Q: A tyrosine sits among charged side chains on a helical face of our target, prefoldin subunit alpha from a Micrarchaeota archaeon. How does an antibody Fv fit there?

The target: MKQEEILAHARMYSQQKQAVEKEVEKLSVSLMELRNSVKTVEELEENAGLVPIGGGAFVHADLHKEKVVIPIGSGYAKEYTPKDADKEISKRIELTENALKKMRGELGKIDEQMARLEKEYRALKKE

The starting Fv: VH: EVQLVESGGGLVQPGGSLRLSCAASGFTFSSYAMDWVRQAPGKGLEWVADVDPDDGDAIYNQRFKGRFTLSVDRSKNTLYLQMNSLRAEDTAVYYCARLSDTLRGFFYWGQGTLVTVSS VL: DIQMTQSPSSLSASVGDRVTITCKASQDVGDALAWYQQKPGKAPKLLIYSADSLHTGVPSRFSGSGSGTDFTLTISSLQPEDFATYYCQQLDEFPFTFGQGTKVEIK

Structure prediction before any mutation:
């Protein structure tokens, strides 16, 4: 393989890797949020609490723990008991963990292709 | 997460030998070229050698050829630098580094190990 | 071997200054050029790879430019944590050679 072909392929795999890494980051944030949500549901108390409003800020609220509202798609949300909310969020955690495992597998395949290109480049430069 | 940890530095007399180790974790060891880079006290960086951990194929800075030998132990994810016939000018901090997956830089470095060659 | 010559060897600057460091290769190295930052007692840290690509986690005030033989590292607004020594390195052919370094000091 010619030097310019090796470098072109390396750039291609680098772009693919960046796209997959961006997706991994997105899923990792989602997983963290789901884990925080399930912990909150498990520790839910009917009393004063702090509700996050973004940017690291909170508001004080009176919390009611009888129902938890979870988005289910298409602009709809469903009310769950804390026990059923725990089950639903835990299912979403599992699906997200499986997606992360798949994406990390794809990173491994890309890394193998890039490693092969690096080996070819080294051979060309050994003279 | 990628980690590189060097060890094996110390004080050695001229003409002596020393083996440095670089323990790697957080990536597929056999997939990436690994390098040694050194830095004498108060001086700049100097590339020493590169190895392909898959087959042990090594490329040396000609300044060190014949005195320094790279080897790998894939079962321990460890890179070695065997240094023989050491001279005072070999006094340096020795860094282990991983070549980038884009062939364009050393993305990961260890913290280094000090080799002092002195009577 | 490809010789890498950095300019200047040292400079003094104030927080907020624009800093420019140059690196000249003795032959064409294409875009096979990296920039590193090193603080005393620490390992080098990659800033720029492929001449102009910013490494993940490096602040956007750092930028690289050039190709072939003439390369530039720019810090658009110097911060207190940027006082360090900077090295360029070519990776076009073995041995992978470094510039002699540029020390950036507080004025």
């Amino acid at each position: 393989m010619k030097q310019e072909e090796i470098l072109a392929h390396a750039r291609m795999y680098s772009q693919q890797k960046q796209a997959v890494e961006k997706e991994v980051e997105k899923l990792s944030v989602s997983l963290m949020e789901l884990r925080n949500s399930v912990k909150t549901v498990e520790e839910l108390e009917e009393n004063a609490g702090l509700v996050p409003i973004g940017g690291g800020a909170f508001v004080h609220a009176d919390l009611h723990k009888e129902k938890v509202v979870i988005p289910i798609g298409s602009g709809y949300a469903k009310e769950y008991t804390p026990k059923d909310a725990d089950k639903e969020i835990s299912k979403r955690i599992e699906l997200t963990e499986n997606a992360l495992k798949k994406m990390r597998g794809e990173l491994g395949k890309i890394d193998e292709q890039m490693a092969r290109l690096e080996k070819e480049y080294r051979a060309l430069k050994k003279e | 997460e990628v980690q590189l940890v060097e060890s094996g530095g110390g004080l050695v007399q001229p003409g002596g030998s020393l083996r440095l180790s670089c323990a790697a974790s957080g990536f597929t060891f056999s997939s990436y070229a690994m390098d040694w880079v050194r830095q004498a006290p108060g001086k700049g960086l100097e590339w020493v050698a590169d190895v392909d951990p898959d087959d042990g194929d090594a490329i040396y800075n000609q300044r060190f050829k014949g005195r320094f030998t790279l080897s790998v132990d894939r079962s321990k994810n460890t890179l070695y630098l065997q240094m023989n016939s050491l001279r005072a000018e070999d006094t340096a901090v020795y860094y282990c580094a991983r070549l980038s997956d884009t062939l364009r830089g050393f993305f990961y470095w260890g913290q280094g190990t000090l080799v002092t060659v002195s009577s | 071997d490809i010789q890498m010559t950095q300019s200047p060897s040292s400079l003094s600057a104030s927080v907020g200054d624009r800093v420019t460091i140059t690196c000249k290769a003795s032959q064409d190295v294409g875009d096979a050029l990296a920039w590193y930052q090193q603080k005393p007692g620490k390992a080098p840290k990659l800033l720029i790879y492929s001449a102009d690509s910013l490494h993940t986690g490096v602040p956007s005030r750092f930028s690289g430019s050039g190709s072939g033989t003439d390369f530039t590292l720019t810090i658009s607004s110097l911060q207190p944590e940027d006082f360090a020594t900077y090295y360029c390195q070519q990776l076009d052919e073995f041995p992978f050679t470094f510039g002699q370094g540029t020390k950036v000091e507080i004025k």

A: Light-chain backbone hydrogen-bonds to that tyrosine, Tyr121, while heavy-chain aspartates pair with the target's Lys119, Arg122 and Lys126. Every structure and outcome here is predicted, not measured. Numbering is sequential along each chain, and residues without a chain label are the target's.

Q: The first trial combines heavy-chain D54P, L99P and S100G. What do the old residues touch?

A: The aspartate forms a salt bridge with Lys119, and the other two graze Glu118. The variant scores below the start and has no reliable pose. Losing a charge pair or reshaping two loops could be responsible.

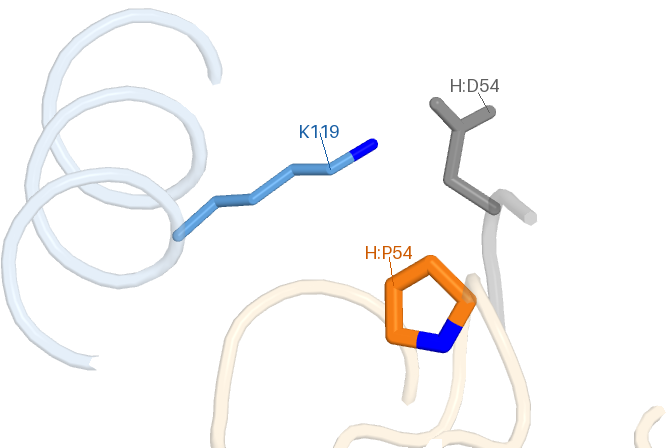
Heavy-chain D54P beside Lys119, with the old side chain gray, the new one orange and the target blue. Throughout, dashed lines are the polar contacts of just the one model drawn; the text counts only contacts that most of the models share.

Q: Heavy-chain Asp55 also pairs with Lys119. What does D55N do?

A: It is predicted to impair binding. No dependable pose emerges, but asparagine has nearly aspartate's shape, so the missing charge is the likely cause.

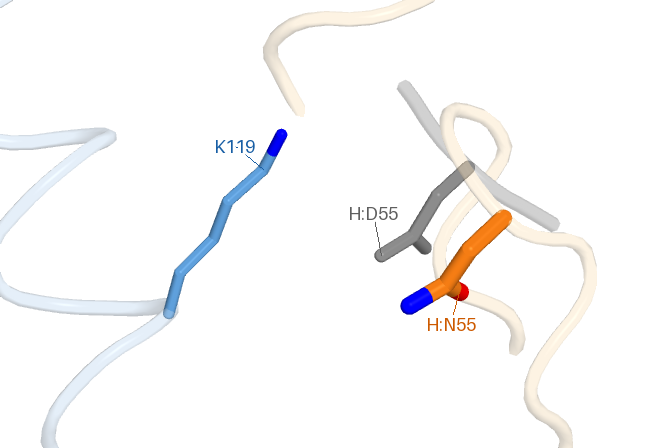
Heavy-chain D55N beside Lys119.

Q: And heavy-chain S100D, D101P and T102L together?

A: The serine grazes Glu118, the aspartate pairs with Lys17 but lies near the like-charged Asp111, and both it and the threonine rest on Met114. The combination is predicted to be damaging. Its pose is uncertain, and no single replacement can be blamed.

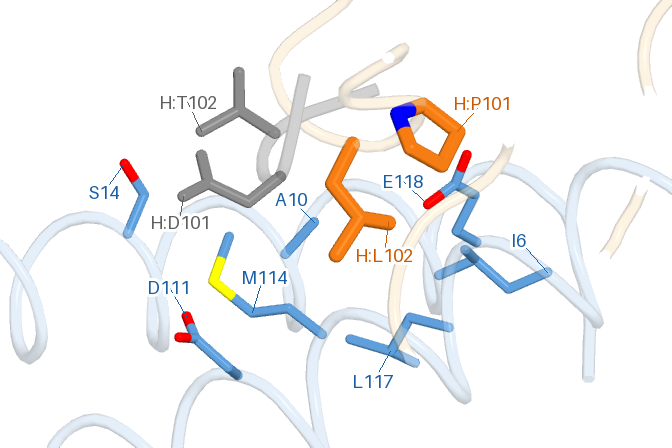
Heavy-chain T102L and D101P, laid onto the earlier pose, near Met114, Leu117 and Glu118.

Q: Light-chain Tyr49, in the framework, just brushes Gln18. How does Y49L fare?

A: It scores below the start, which remains the working design. With no trustworthy pose, contacts cannot say why.

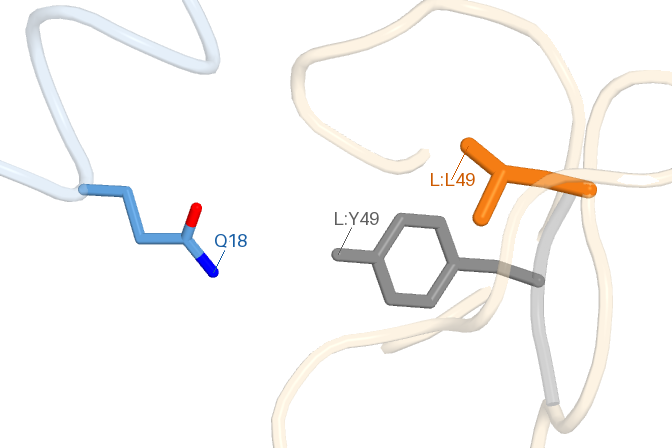
Light-chain Y49L beside Gln18.

Q: What about heavy-chain A33I and D101P with light-chain D92R?

A: The alanine skims Glu118 and Arg122. The heavy-chain aspartate sits by Lys17, Asp111 and Met114, while the light-chain one has a salt bridge to Lys125 and backbone hydrogen bonds to it and Tyr121. This trio is predicted to improve binding and becomes the working design.

Isoleucine now packs against Arg122, and proline against Glu118 and Arg122. Arginine keeps the backbone bond to Lys125 despite their like charges. Added packing and removal of an acid near Asp111 may help, but no replacement is isolated.

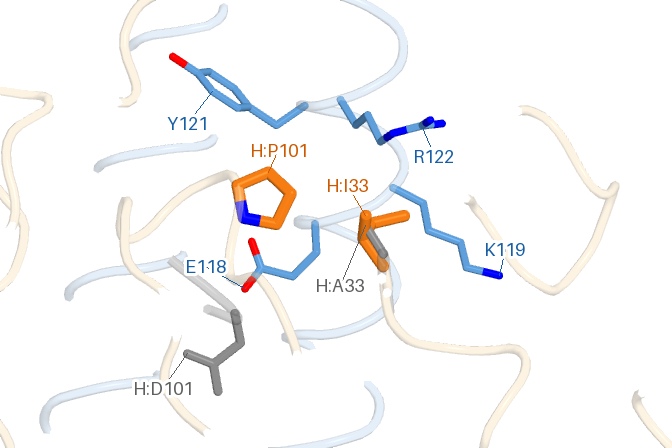
Heavy-chain D101P and A33I near Glu118 and Arg122, with the earlier binder laid onto the variant's pose.

Q: Heavy-chain Pro101 lies against Glu118 and Arg122. What happens with P101Y?

A: Tyrosine is predicted to be advantageous and is carried forward. It packs against Tyr121, Arg122 and Lys125, and its backbone hydrogen-bonds to Glu118. Its broad ring probably suits the neighboring ring and the long aliphatic stems of the basic residues, and it has the backbone NH that proline lacks.

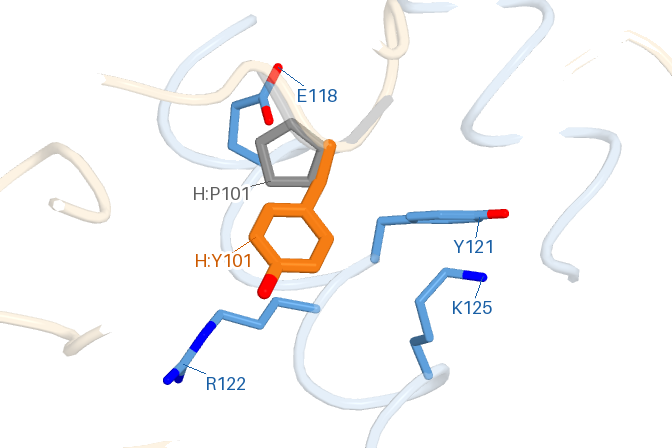
Heavy-chain P101Y among Glu118, Tyr121, Arg122 and Lys125.

Q: Next come heavy-chain D54S, Y101R and T102L. What do they replace?

A: The aspartate now only grazes Lys119, and the tyrosine has the contacts just described. The threonine packs against Leu7, Ala10, Leu117, Glu118 and Tyr121, and hydrogen-bonds to Glu118 through backbone and side chain. The variant scores far below the working design.

Leucine keeps the packing but loses both bonds. Arginine no longer packs against Arg122 or Lys125, serine merely brushes Arg122, and heavy-chain Asp50 loses its salt bridge to Arg122. Several losses may add up.

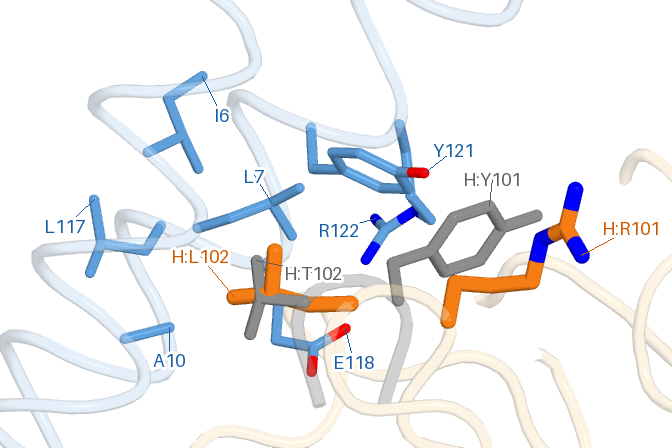
Heavy-chain T102L and Y101R near Leu7, Glu118, Tyr121 and Arg122.

Q: What if heavy-chain Thr102, with that packing and both bonds, undergoes T102S alone?

A: Binding is predicted to be impaired. Serine retains both bonds to Glu118 but loses the packing, suggesting that threonine's methyl group fills a small nonpolar hollow.

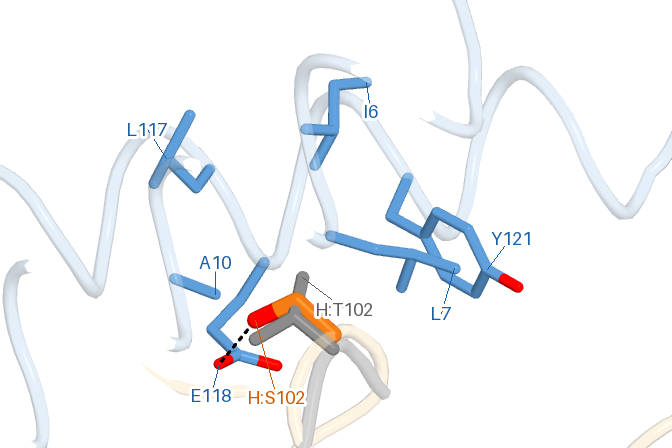
Heavy-chain T102S among Leu7, Ala10, Leu117, Glu118 and Tyr121.

Q: How about heavy-chain D57Y, A58Y and L103H?

A: The aspartate forms salt bridges with Arg122 and Lys126, the alanine skims Arg122, and the leucine lies on Ala10, Ser14 and Met114. The set is predicted to be severely damaging.

Heavy-chain Tyr57 keeps a backbone bond to Arg122 and rests on Lys126, but both salt bridges vanish. The other tyrosine adds little, and histidine loses Met114. Lost charge pairing and nonpolar contact plausibly share the blame.

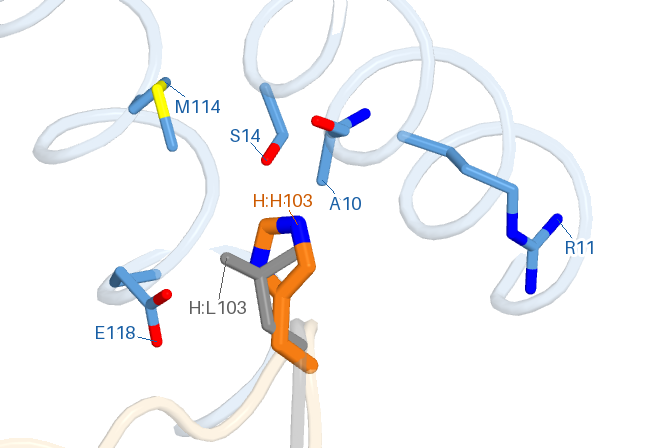
Heavy-chain L103H near Ala10, Ser14 and Met114.

Q: Heavy-chain Leu99 hardly reaches Glu118. What does L99K bring?

A: It scores above the working design and takes its place. Lysine hardly reaches Glu118 either, so direct contact does not explain the gain. The effect may be indirect: heavy-chain Arg104 now packs against and hydrogen-bonds to Tyr121, and heavy-chain Ile33 reaches Lys119, although some contacts with Leu117 and Lys125 disappear.

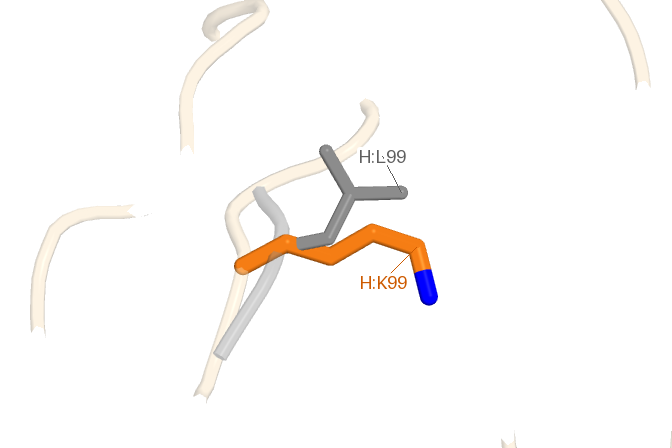
Heavy-chain L99K, with no target residue close enough to draw.

Q: In this background, heavy-chain Thr102 touches Leu7, Ala10, Glu118 and Tyr121. How does T102S do here?

A: It is predicted to impair binding greatly. The bonds to Glu118 again survive without the packing. Heavy-chain Tyr101 also loses Lys125, and heavy-chain Arg104 stops packing on Tyr121, so the methyl group may steady the whole loop. New hydrogen bonds elsewhere do not compensate.

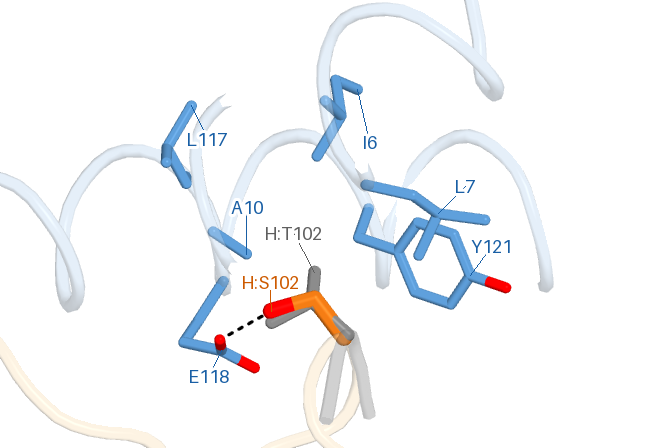
Heavy-chain T102S near Leu7, Ala10, Glu118 and Tyr121.

Q: And heavy-chain Y101P, where tyrosine bonds to Glu118 and spans Tyr121, Arg122 and Lys125?

A: The reversal scores below the working design. Proline only packs against Glu118, reinforcing the inference that the ring and backbone NH are useful here.

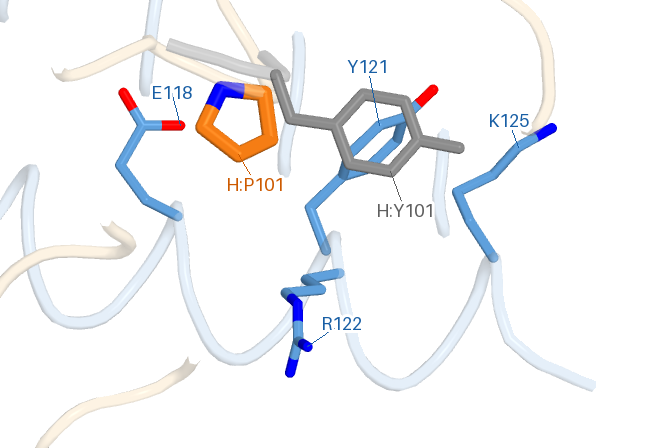
Heavy-chain Y101P beside Glu118, Tyr121, Arg122 and Lys125.

Q: What comes of heavy-chain S31A, D54S and T102S?

A: The serine brushes Ala115 and Lys119, the aspartate brushes Lys119, and the threonine fills its hollow beside Glu118. Together the replacements are predicted to be highly damaging.

Alanine changes little, and heavy-chain Ser54 gains a hydrogen bond to Lys119, but the threonine's packing is gone. T102S alone carries a large penalty, so it could account for this one.

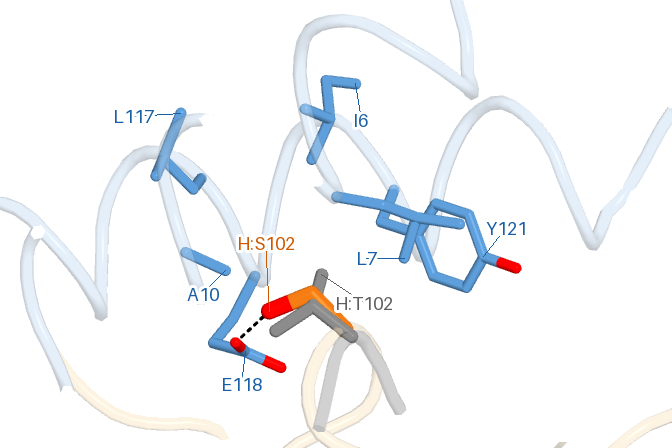
Heavy-chain T102S beside Leu7, Ala10, Glu118 and Tyr121.

Q: Light-chain Ala32 makes no steady contact with the target. What does A32L do?

A: This variant scores far below the working design. Leucine reaches Leu7, but the pose shifts. Heavy-chain Lys99 gains a salt bridge to Glu118, while heavy-chain Ser100 and Tyr101 lose their hydrogen bonds to it, and the latter leaves Tyr121. The extra bulk seems to push the Fv out of its fit.

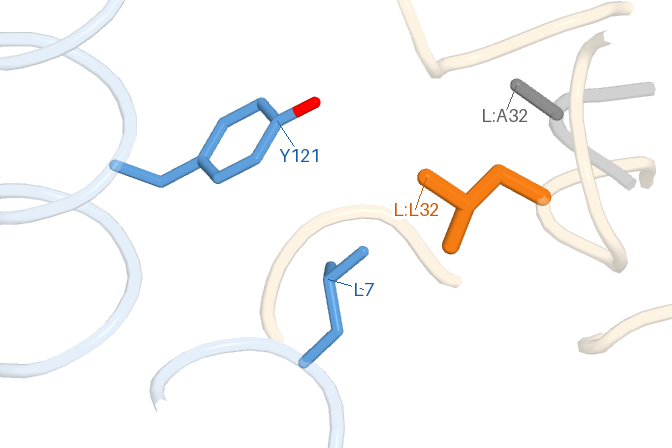
Light-chain A32L near Leu7 and Tyr121.

Q: What about heavy-chain S31A, Y101P and T102S together?

A: The serine skims Ala115 and Lys119, while the tyrosine and threonine both bond to Glu118 and pack around Tyr121. A large impairment of binding is predicted.

Alanine still only skims, proline rests on Glu118 and Tyr121, and heavy-chain Ser102 makes just glancing contact. Both positions lose their bonds to Glu118, consistent with the penalties of Y101P and T102S separately.

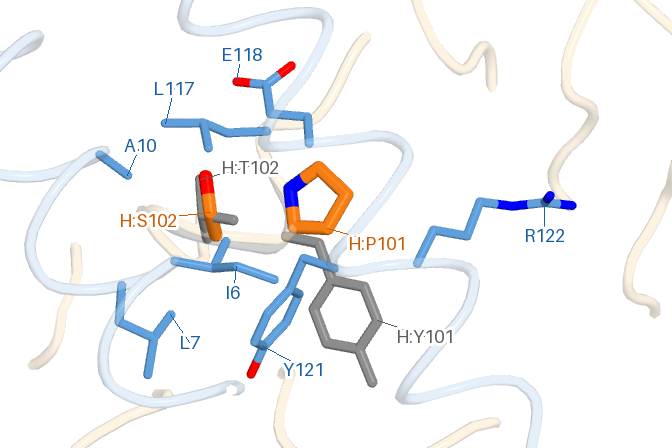
Heavy-chain T102S and Y101P near Leu7, Glu118, Tyr121 and Arg122.

Q: Which design comes out best overall?

A: The one carrying heavy-chain A33I, L99K and D101Y with light-chain D92R. It scores far above the start, and its predicted interface is moderately confident.

Its sequence: VH: EVQLVESGGGLVQPGGSLRLSCAASGFTFSSYIMDWVRQAPGKGLEWVADVDPDDGDAIYNQRFKGRFTLSVDRSKNTLYLQMNSLRAEDTAVYYCARKSYTLRGFFYWGQGTLVTVSS VL: DIQMTQSPSSLSASVGDRVTITCKASQDVGDALAWYQQKPGKAPKLLIYSADSLHTGVPSRFSGSGSGTDFTLTISSLQPEDFATYYCQQLREFPFTFGQGTKVEIK

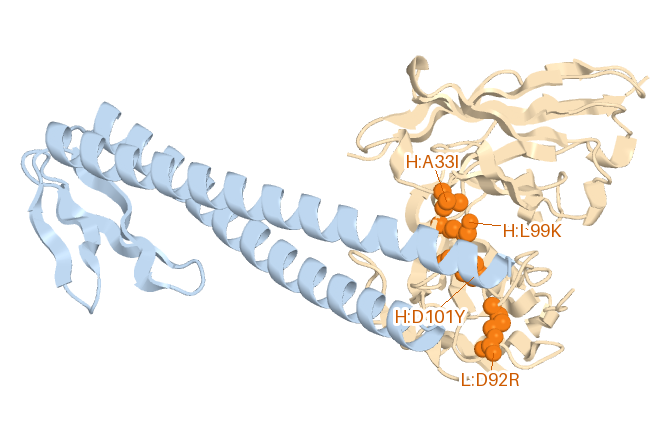
The final complex, with the target pale blue, the binder pale orange and the changed side chains as orange spheres.

Q: What does this target want from a binder?

A: The predictions favor a heavy-chain loop fitted around Glu118 and Tyr121. Position 101 does best with tyrosine, spanning Tyr121, Arg122 and Lys125. Position 102 suits threonine, whose hydroxyl bonds to Glu118 while its methyl packs toward Leu7 and Ala10. Heavy-chain Ser100, Leu103 and Arg104 support them, and lysine is preferred to leucine at 99, for unclear reasons.

Alongside, heavy-chain Asp50, Asp52 and Asp57 complement Lys119, Arg122 and Lys126, and heavy-chain Ile33 and Ile59 pack against them, though none of these is tested alone.

The predictions disfavor proline at heavy-chain 101 relative to tyrosine, serine at heavy-chain 102 and extra bulk at light-chain 32. In the starting design, they also go against neutralizing heavy-chain Asp55 or swapping light-chain Tyr49 for leucine.